The target is a coiled coil domain-containing protein from Gammaproteobacteria, possibly just one domain of it.

Target sequence: MDKKQAYQDKMDARLKEWDAKLAELEARAARAEAEQKLAYYEQLESLREKQKSARQQLEALRDASEDAWEEITDGMERAWDDLSLAIKNASQRFK

The site spans two helical stretches, L38 to Q43 and R78 to R93, plus the tail residues F94 and K95. The binder is an antibody Fv with a heavy chain (HC) and a light chain (LC), each numbered sequentially.

Starting design: VH: EVQLVESGGGLVQPGGSLRLSCAASGFTFSDYDMTWVRQAPGKGLEWVSVILDDGVAGYADSVKGRFTISRHNSKNTLFLQMNSLRAEDTAVYYCARIDDEPSLGVWGQGTTVTVSS VL: DIQMTQSPSSLSASVGDRVTITCRASQSVYNYLNWYQQKPGKAPKLLIFAASNLQTGAPSRFSGSGSGTDFTLTISSLQPEDFATYYCQQNFATPHWTFGQGTKLEIK

Here is the predicted structure of the unmutated complex.
């Protein structure tokens, strides 16, 4: 099995999971009281930027040499962990 | 009663390793994210690492690559494996429970790590 | 990282005094700001969360205020047990939470 394709499939699945979590957080932010809404939308914007960065790195993996592979996948795993931590923080804050 | 009790601190030479433990009681450990915070002698508080209830971990830049946070939910225990220790890692290490509105509502009493030649 | 700067670094006060400690963030943290109290040889204790909410069990003489970059912890009438070091901590930036350097409150 091509390990590039297997990793890309794994990360595509993770990105779909992120989409669902972000959609749920957006729904909570839309229902928030005015004083909290700005803070929630700023956190959502940050989460969207992290997701966009991860998608860009995943596209770069398709053209990467084997020499670059480990560096790119290490960066993507760090981005996944960072986003998971950020989503958990928003979930604990967004009511 | 909710309690956190750290252990495993001690004196170690630079480059050495230590494993800290944090025993939790009085609450459902597997439901909570957990963190380590340290305090160098005479200094302020510094966040070290966090682990979510599902095992996702984060680290301060100063310890990334050298420290590993982990948890054993069935034993109600949080761990911090510290490798390649440096003099600047000398501190009291606290474990803490992360409550909602992310805040550190429950702290242990700390365990002291001294890194010295 | 978001820098948290406390003022003053230390102060002396008498029992019964009103004390104000400030915390400034290098960028907006909205209301994602906690205050902790630490007595010598003891672990920190959560006092205020989300800028202004008193933690269960904390004395009502403590209050927090502010949002954005400027925050204040106020003790309305100092008691002997309030002599301690106080830390602010932002929890807006994930995962890197940062603490202020601390404010030591001493008996005059």

Every structure and binding effect here comes from computation rather than a laboratory test. The starting design, our initial lead, has no reliably modelled placement on the target.

## Trial 1: HC L52S

Q: True or false: L to S at HC position 52, in CDR-H2, weakens predicted binding.

A: False, predicted binding becomes far stronger. The Fv now settles into a definite position, with S52 just grazing target L85 and K88. Serine contributes little contact, so the gain may come from removing leucine's bulk. This becomes the current lead.

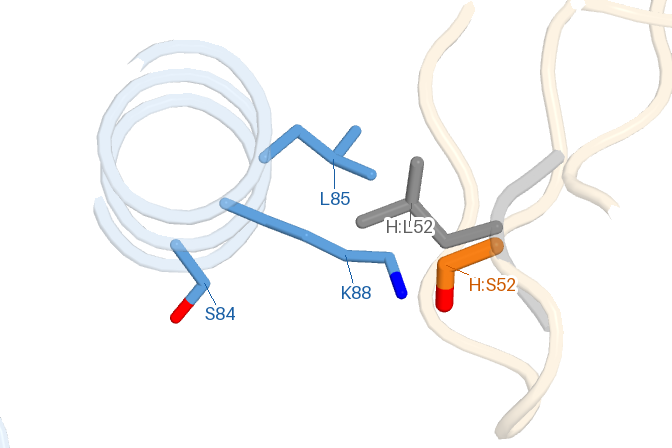
HC L52S near target S84, L85 and K88, with the old side chain gray, the new one orange and target residues blue. Only one of the repeated predictions is pictured each time, with dashes for its possible hydrogen bonds; the text follows the consensus of the predictions, so the two can differ.

## Trial 2: LC T94N

Q: Does T to N at LC position 94, in CDR-L3, make the modelled binder stick better?

A: No, predicted binding worsens. Threonine rests against target L85, A86 and N89 and hydrogen-bonds to N89. Asparagine keeps only the N89 interactions, suggesting that threonine's compact, branched shape better suits the nonpolar neighbours. T94 stays.

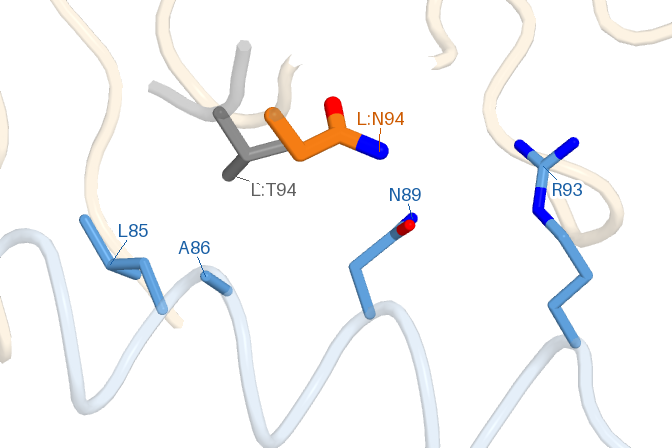
LC T94N with target L85, A86, N89 and R93.

## Trial 3: LC A50K and T94P

Q: Are A to K at LC position 50 and T to P at LC position 94 together predicted to be enhancing, neutral or detrimental?

A: Detrimental. Position 50, in CDR-L2, makes no consistent contact either way. Proline still touches target N89 but loses the hydrogen bond, along with L85 and A86. The LC F92 backbone gains a bond to target R93, while HC P102 leaves target N89 and LC Y32 loses its packing on target Q43. Neither mutation can be blamed alone, and both are dropped.

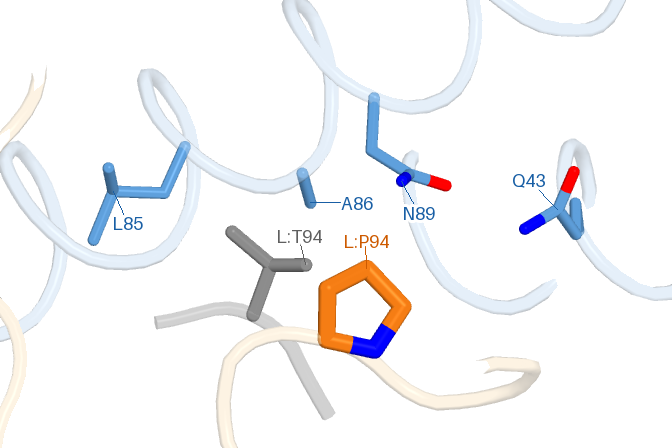
LC T94P with target Q43, L85, A86 and N89.

## Trial 4: HC E101V

Q: Does E to V at HC position 101, in CDR-H3, help, hurt or leave predicted binding unchanged?

A: It hurts badly in the model. Glutamate forms a salt bridge with target R93, and with valine the Fv has no dependable placement. That charge pair probably helps anchor this lead, which keeps E101.

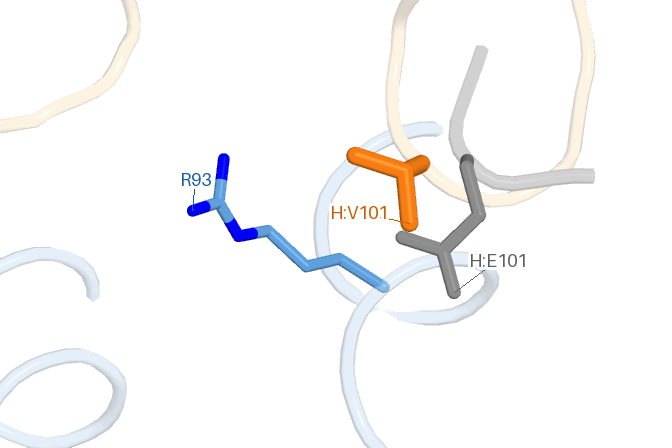
HC E101V with target R93.

## Trial 5: HC V50M

Q: Good or bad for predicted binding: V to M at HC position 50, in CDR-H2?

A: Good. Valine hardly reaches target L85, whereas methionine lies against it. The longer, flexible nonpolar side chain plausibly fills a gap beside the leucine. M50 joins the current lead.

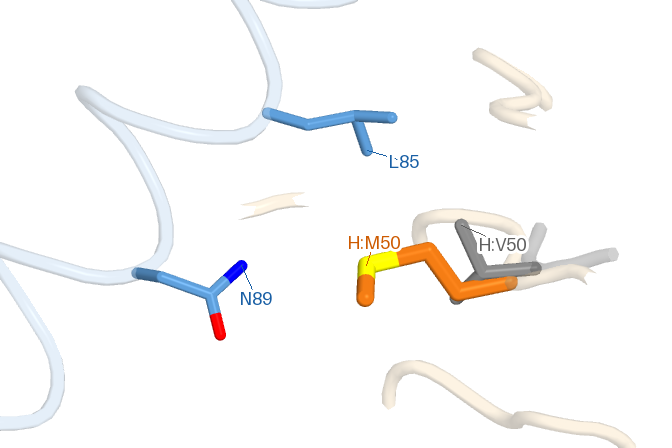
HC V50M with target L85 and N89.

## Trial 6: HC D53Y

Q: True or false: D to Y at HC position 53, in CDR-H2, weakens predicted binding.

A: True, it is predicted to weaken. Aspartate forms a salt bridge with target K88, which the uncharged tyrosine only brushes. A new hydrogen bond from LC Y30 to target E42 apparently cannot compensate. D53 stays.

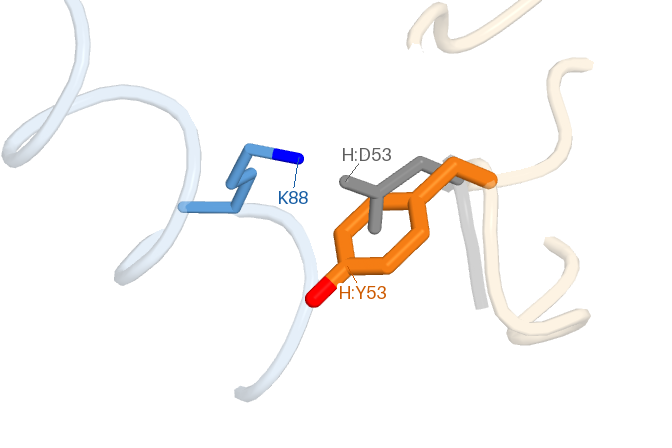
HC D53Y with target K88.

## Trial 7: HC E101V and LC Y32F

Q: Do E to V at HC position 101 and Y to F at LC position 32, in CDR-L1, improve the modelled grip?

A: No, predicted binding gets worse. V101 keeps a backbone hydrogen bond to target R93 but loses the salt bridge and a backbone bond to target Q92. F32 still lies against target Q43 and R93, but lacks the hydroxyl that bonded to Q43. Either loss could matter, and neither mutation is kept.

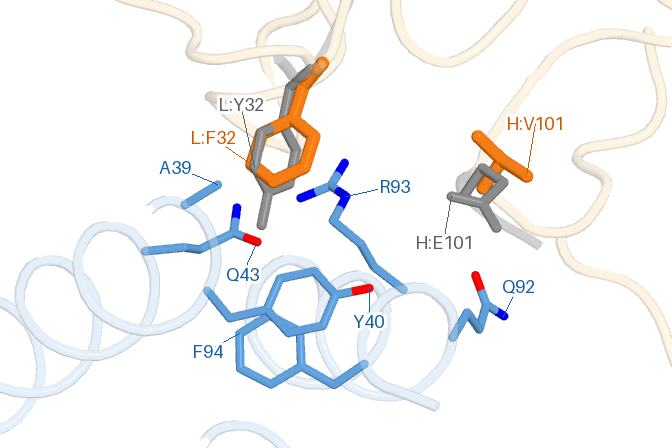
LC Y32F and HC E101V with target Y40, Q43, Q92 and R93.

## Trial 8: LC P95G and H96Y

Q: How should we classify the predicted effect of P to G at LC position 95 with H to Y at LC position 96, both in CDR-L3?

A: Strongly detrimental. Proline's packing against target D82 and L85 gives way to a glycine backbone bond to N89. Histidine's hydrogen bond to D82 goes, and tyrosine finds no lasting partner.

The Fv shifts: HC D54 replaces HC D33 in pairing with target K88, HC K64 pairs with target D82, and HC P102 leaves target N89. A loosened loop could explain this, but the mutations' effects cannot be separated. Both are discarded.

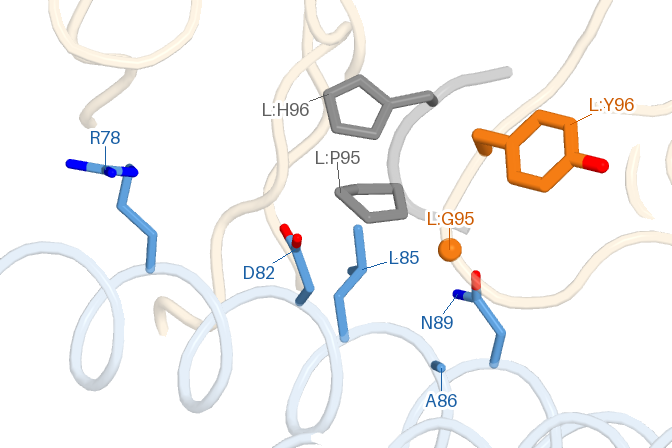
LC P95G and H96Y with target D82, L85 and N89.

## Trial 9: LC W97L

Q: How does the model rate W to L at LC position 97, in CDR-L3: helps, hurts or neutral?

A: It hurts. Tryptophan only skims target N89, and leucine makes no stable contact. HC D33 also loses its hydrogen bond to target Q92, so the large ring may support neighbouring loops. W97 stays.

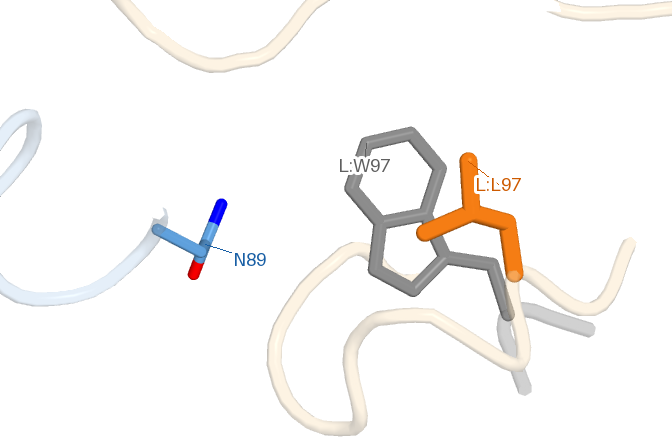
LC W97L with target N89.

## Trial 10: LC P95K

Q: Good or bad for predicted binding: P to K at LC position 95?

A: Very bad. Lysine could in principle pair with target D82, yet the model no longer places the Fv with confidence. Proline's rigidity and its fit against target D82 and L85 seem to matter more. P95 stays.

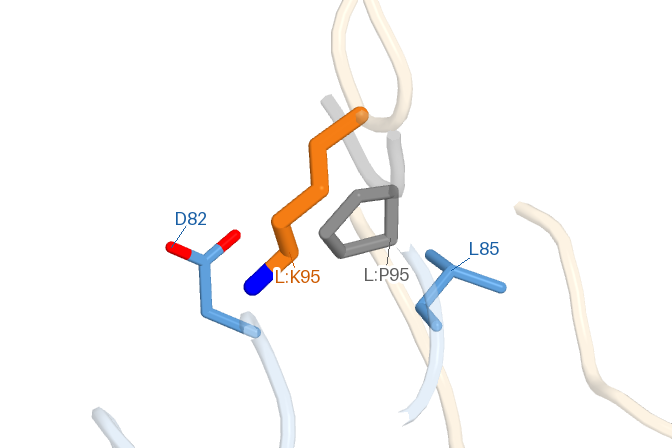
LC P95K with target D82 and L85.

## Trial 11: LC Y32W

Q: True or false: Y to W at LC position 32 weakens predicted binding.

A: False; predicted binding barely shifts. Tryptophan keeps the packing against target Q43 and R93 and reaches F94, but gives up the hydrogen bond to Q43. The exchange appears even, and the current lead keeps tyrosine.

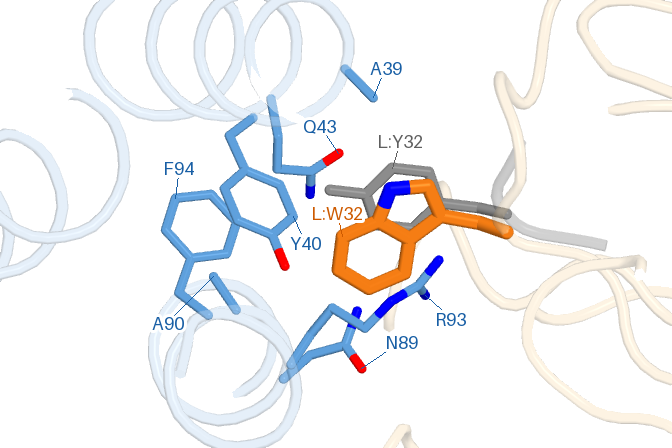
LC Y32W with target Q43, R93 and F94.

## Trial 12: LC N31D and F92W

Q: Do N to D at LC position 31, in CDR-L1, and F to W at LC position 92, in CDR-L3, make the modelled binder stick better?

A: Yes, predicted binding improves. At position 31, a hydrogen bond to target R93 becomes a salt bridge. At position 92, the larger ring covers target E42 as well as Q43. Either could contribute, and both enter the current lead.

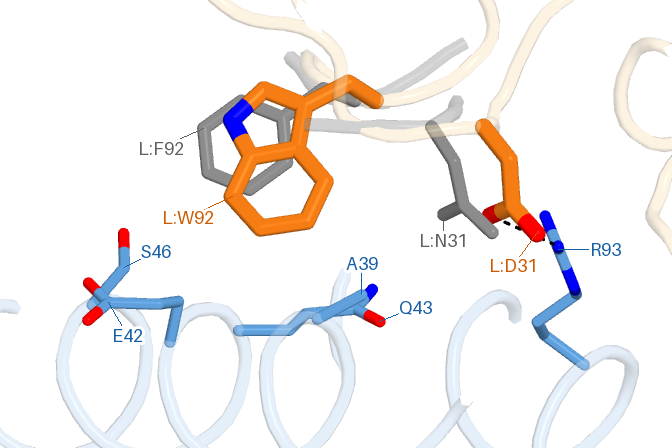
LC F92W and N31D with target E42, Q43 and R93.

## Trial 13: LC N91L

Q: Is N to L at LC position 91, in CDR-L3, predicted to be enhancing, neutral or detrimental?

A: Detrimental. Asparagine has no persistent contact here, and leucine only grazes target N89. Although HC S52 now rests on target K88, HC E101 loses its salt bridge to target R93 and backbone bond to Q92, and HC P102 leaves target N89. Leucine may be disturbing CDR-H3, so N91 stays.

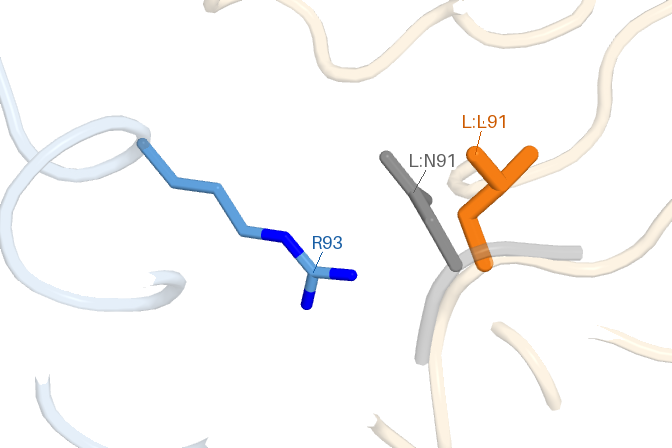
LC N91L with target R93.

## Trial 14: HC D99T and LC Y32W

Q: Do D to T at HC position 99, in CDR-H3, and Y to W at LC position 32 help, hurt or leave predicted binding unchanged?

A: They help in the model. Position 99 only brushes target Q92 either way. W32 gives up the hydrogen bond to target Q43 but spreads across Y40, Q43, R93 and F94. LC W92 gains packing on target A39 and a backbone bond to Q43, and HC P102 reaches target R93. Hydrogen bonds from HC E101 to target Q92 and from LC H96 to target D82 disappear.

Y32W alone was neutral in an earlier lead, so the gain could reflect T99, the ring's new neighbours D31 and W92, or both. The current lead takes both mutations.

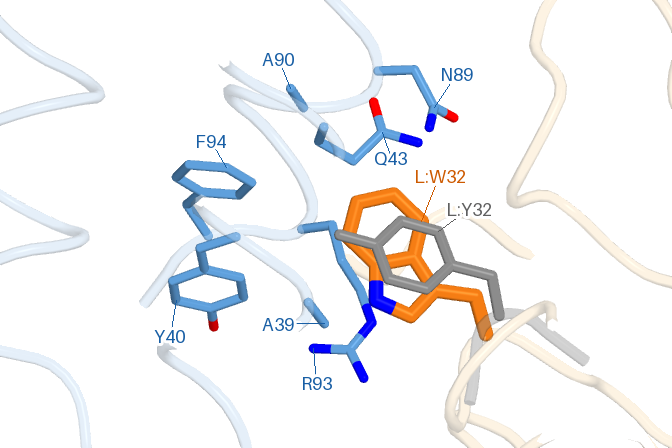
LC Y32W with target Y40, Q43, R93 and F94.

## Trial 15: LC D31E

Q: Good or bad for predicted binding: D to E at LC position 31?

A: Very bad. The charge is unchanged, yet the salt bridge to target R93 breaks and glutamate merely skims A39. LC Y30 loses target L38 and A39, and LC W32 loses target Q43, despite new bonds from LC N91 to R93. The extra methylene probably misplaces CDR-L1. D31 stays.

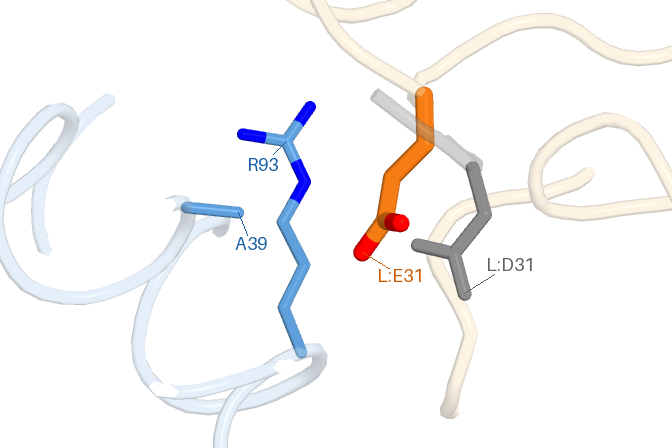
LC D31E with target A39 and R93.

## Trial 16: HC D33W

Q: True or false: D to W at HC position 33, in CDR-H1, weakens predicted binding.

A: True, it is predicted to weaken. Tryptophan lies against target L85 and K88 but sacrifices aspartate's salt bridge to K88 and hydrogen bond to Q92. HC D53 also loses its bridge to K88. HC D54 picks one up and LC H96 rebonds to target D82, apparently without making up the loss. D33 stays.

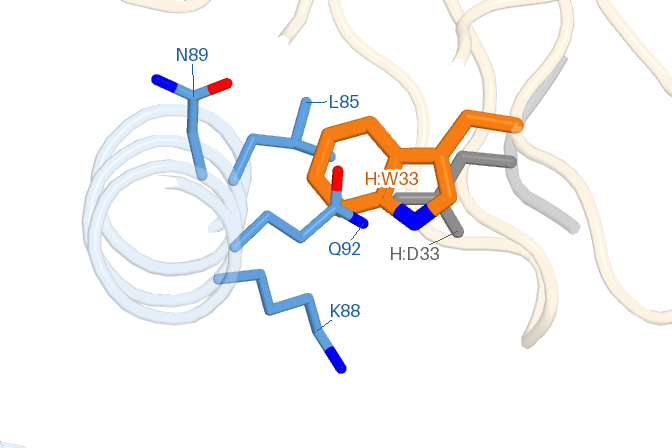
HC D33W with target L85, K88 and Q92.

## What the predictions favor

The best design comes from trial 14 and carries HC V50M, L52S and D99T with LC N31D, Y32W and F92W. Its interface is confidently modelled, and its predicted binding is far better than at the start.

Final design: VH: EVQLVESGGGLVQPGGSLRLSCAASGFTFSDYDMTWVRQAPGKGLEWVSMISDDGVAGYADSVKGRFTISRHNSKNTLFLQMNSLRAEDTAVYYCARITDEPSLGVWGQGTTVTVSS VL: DIQMTQSPSSLSASVGDRVTITCRASQSVYDWLNWYQQKPGKAPKLLIFAASNLQTGAPSRFSGSGSGTDFTLTISSLQPEDFATYYCQQNWATPHWTFGQGTKLEIK

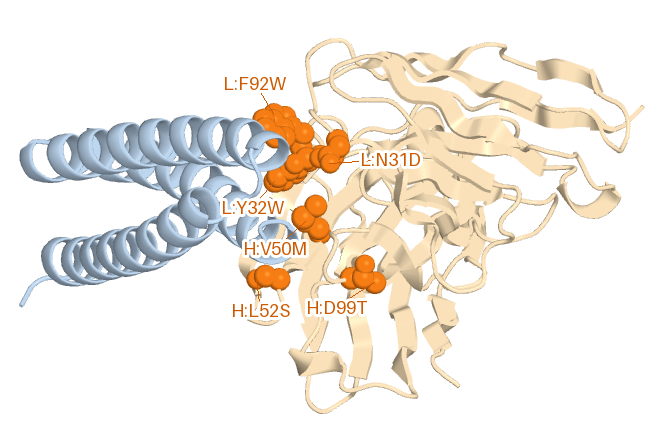
The final complex, with the target pale blue, the binder pale orange and side chains that differ from the start as orange spheres.

The predictions favor acidic partners for the target's basic residues: HC D33 and D53 for K88, and the short LC D31 for R93. HC E101 also pairs with R93 in earlier leads, though it is not among the final design's main contacts.

Around target L85, they favor close nonpolar packing from HC M50 and V56 and LC T94 and P95, with a small residue at HC position 52. Target N89 takes hydrogen bonds from LC T94 and the LC N91 backbone, while HC P102 rests against it. Aromatic rings at LC positions 30, 32 and 92 cover target L38 to Q43, with W32 also reaching R93 and F94.

They disfavor trading these acids for bulky or nonpolar side chains, lengthening LC D31, and replacing LC T94 or P95. LC N91 and W97 also seem best left alone, since changing either costs contacts made by the HC.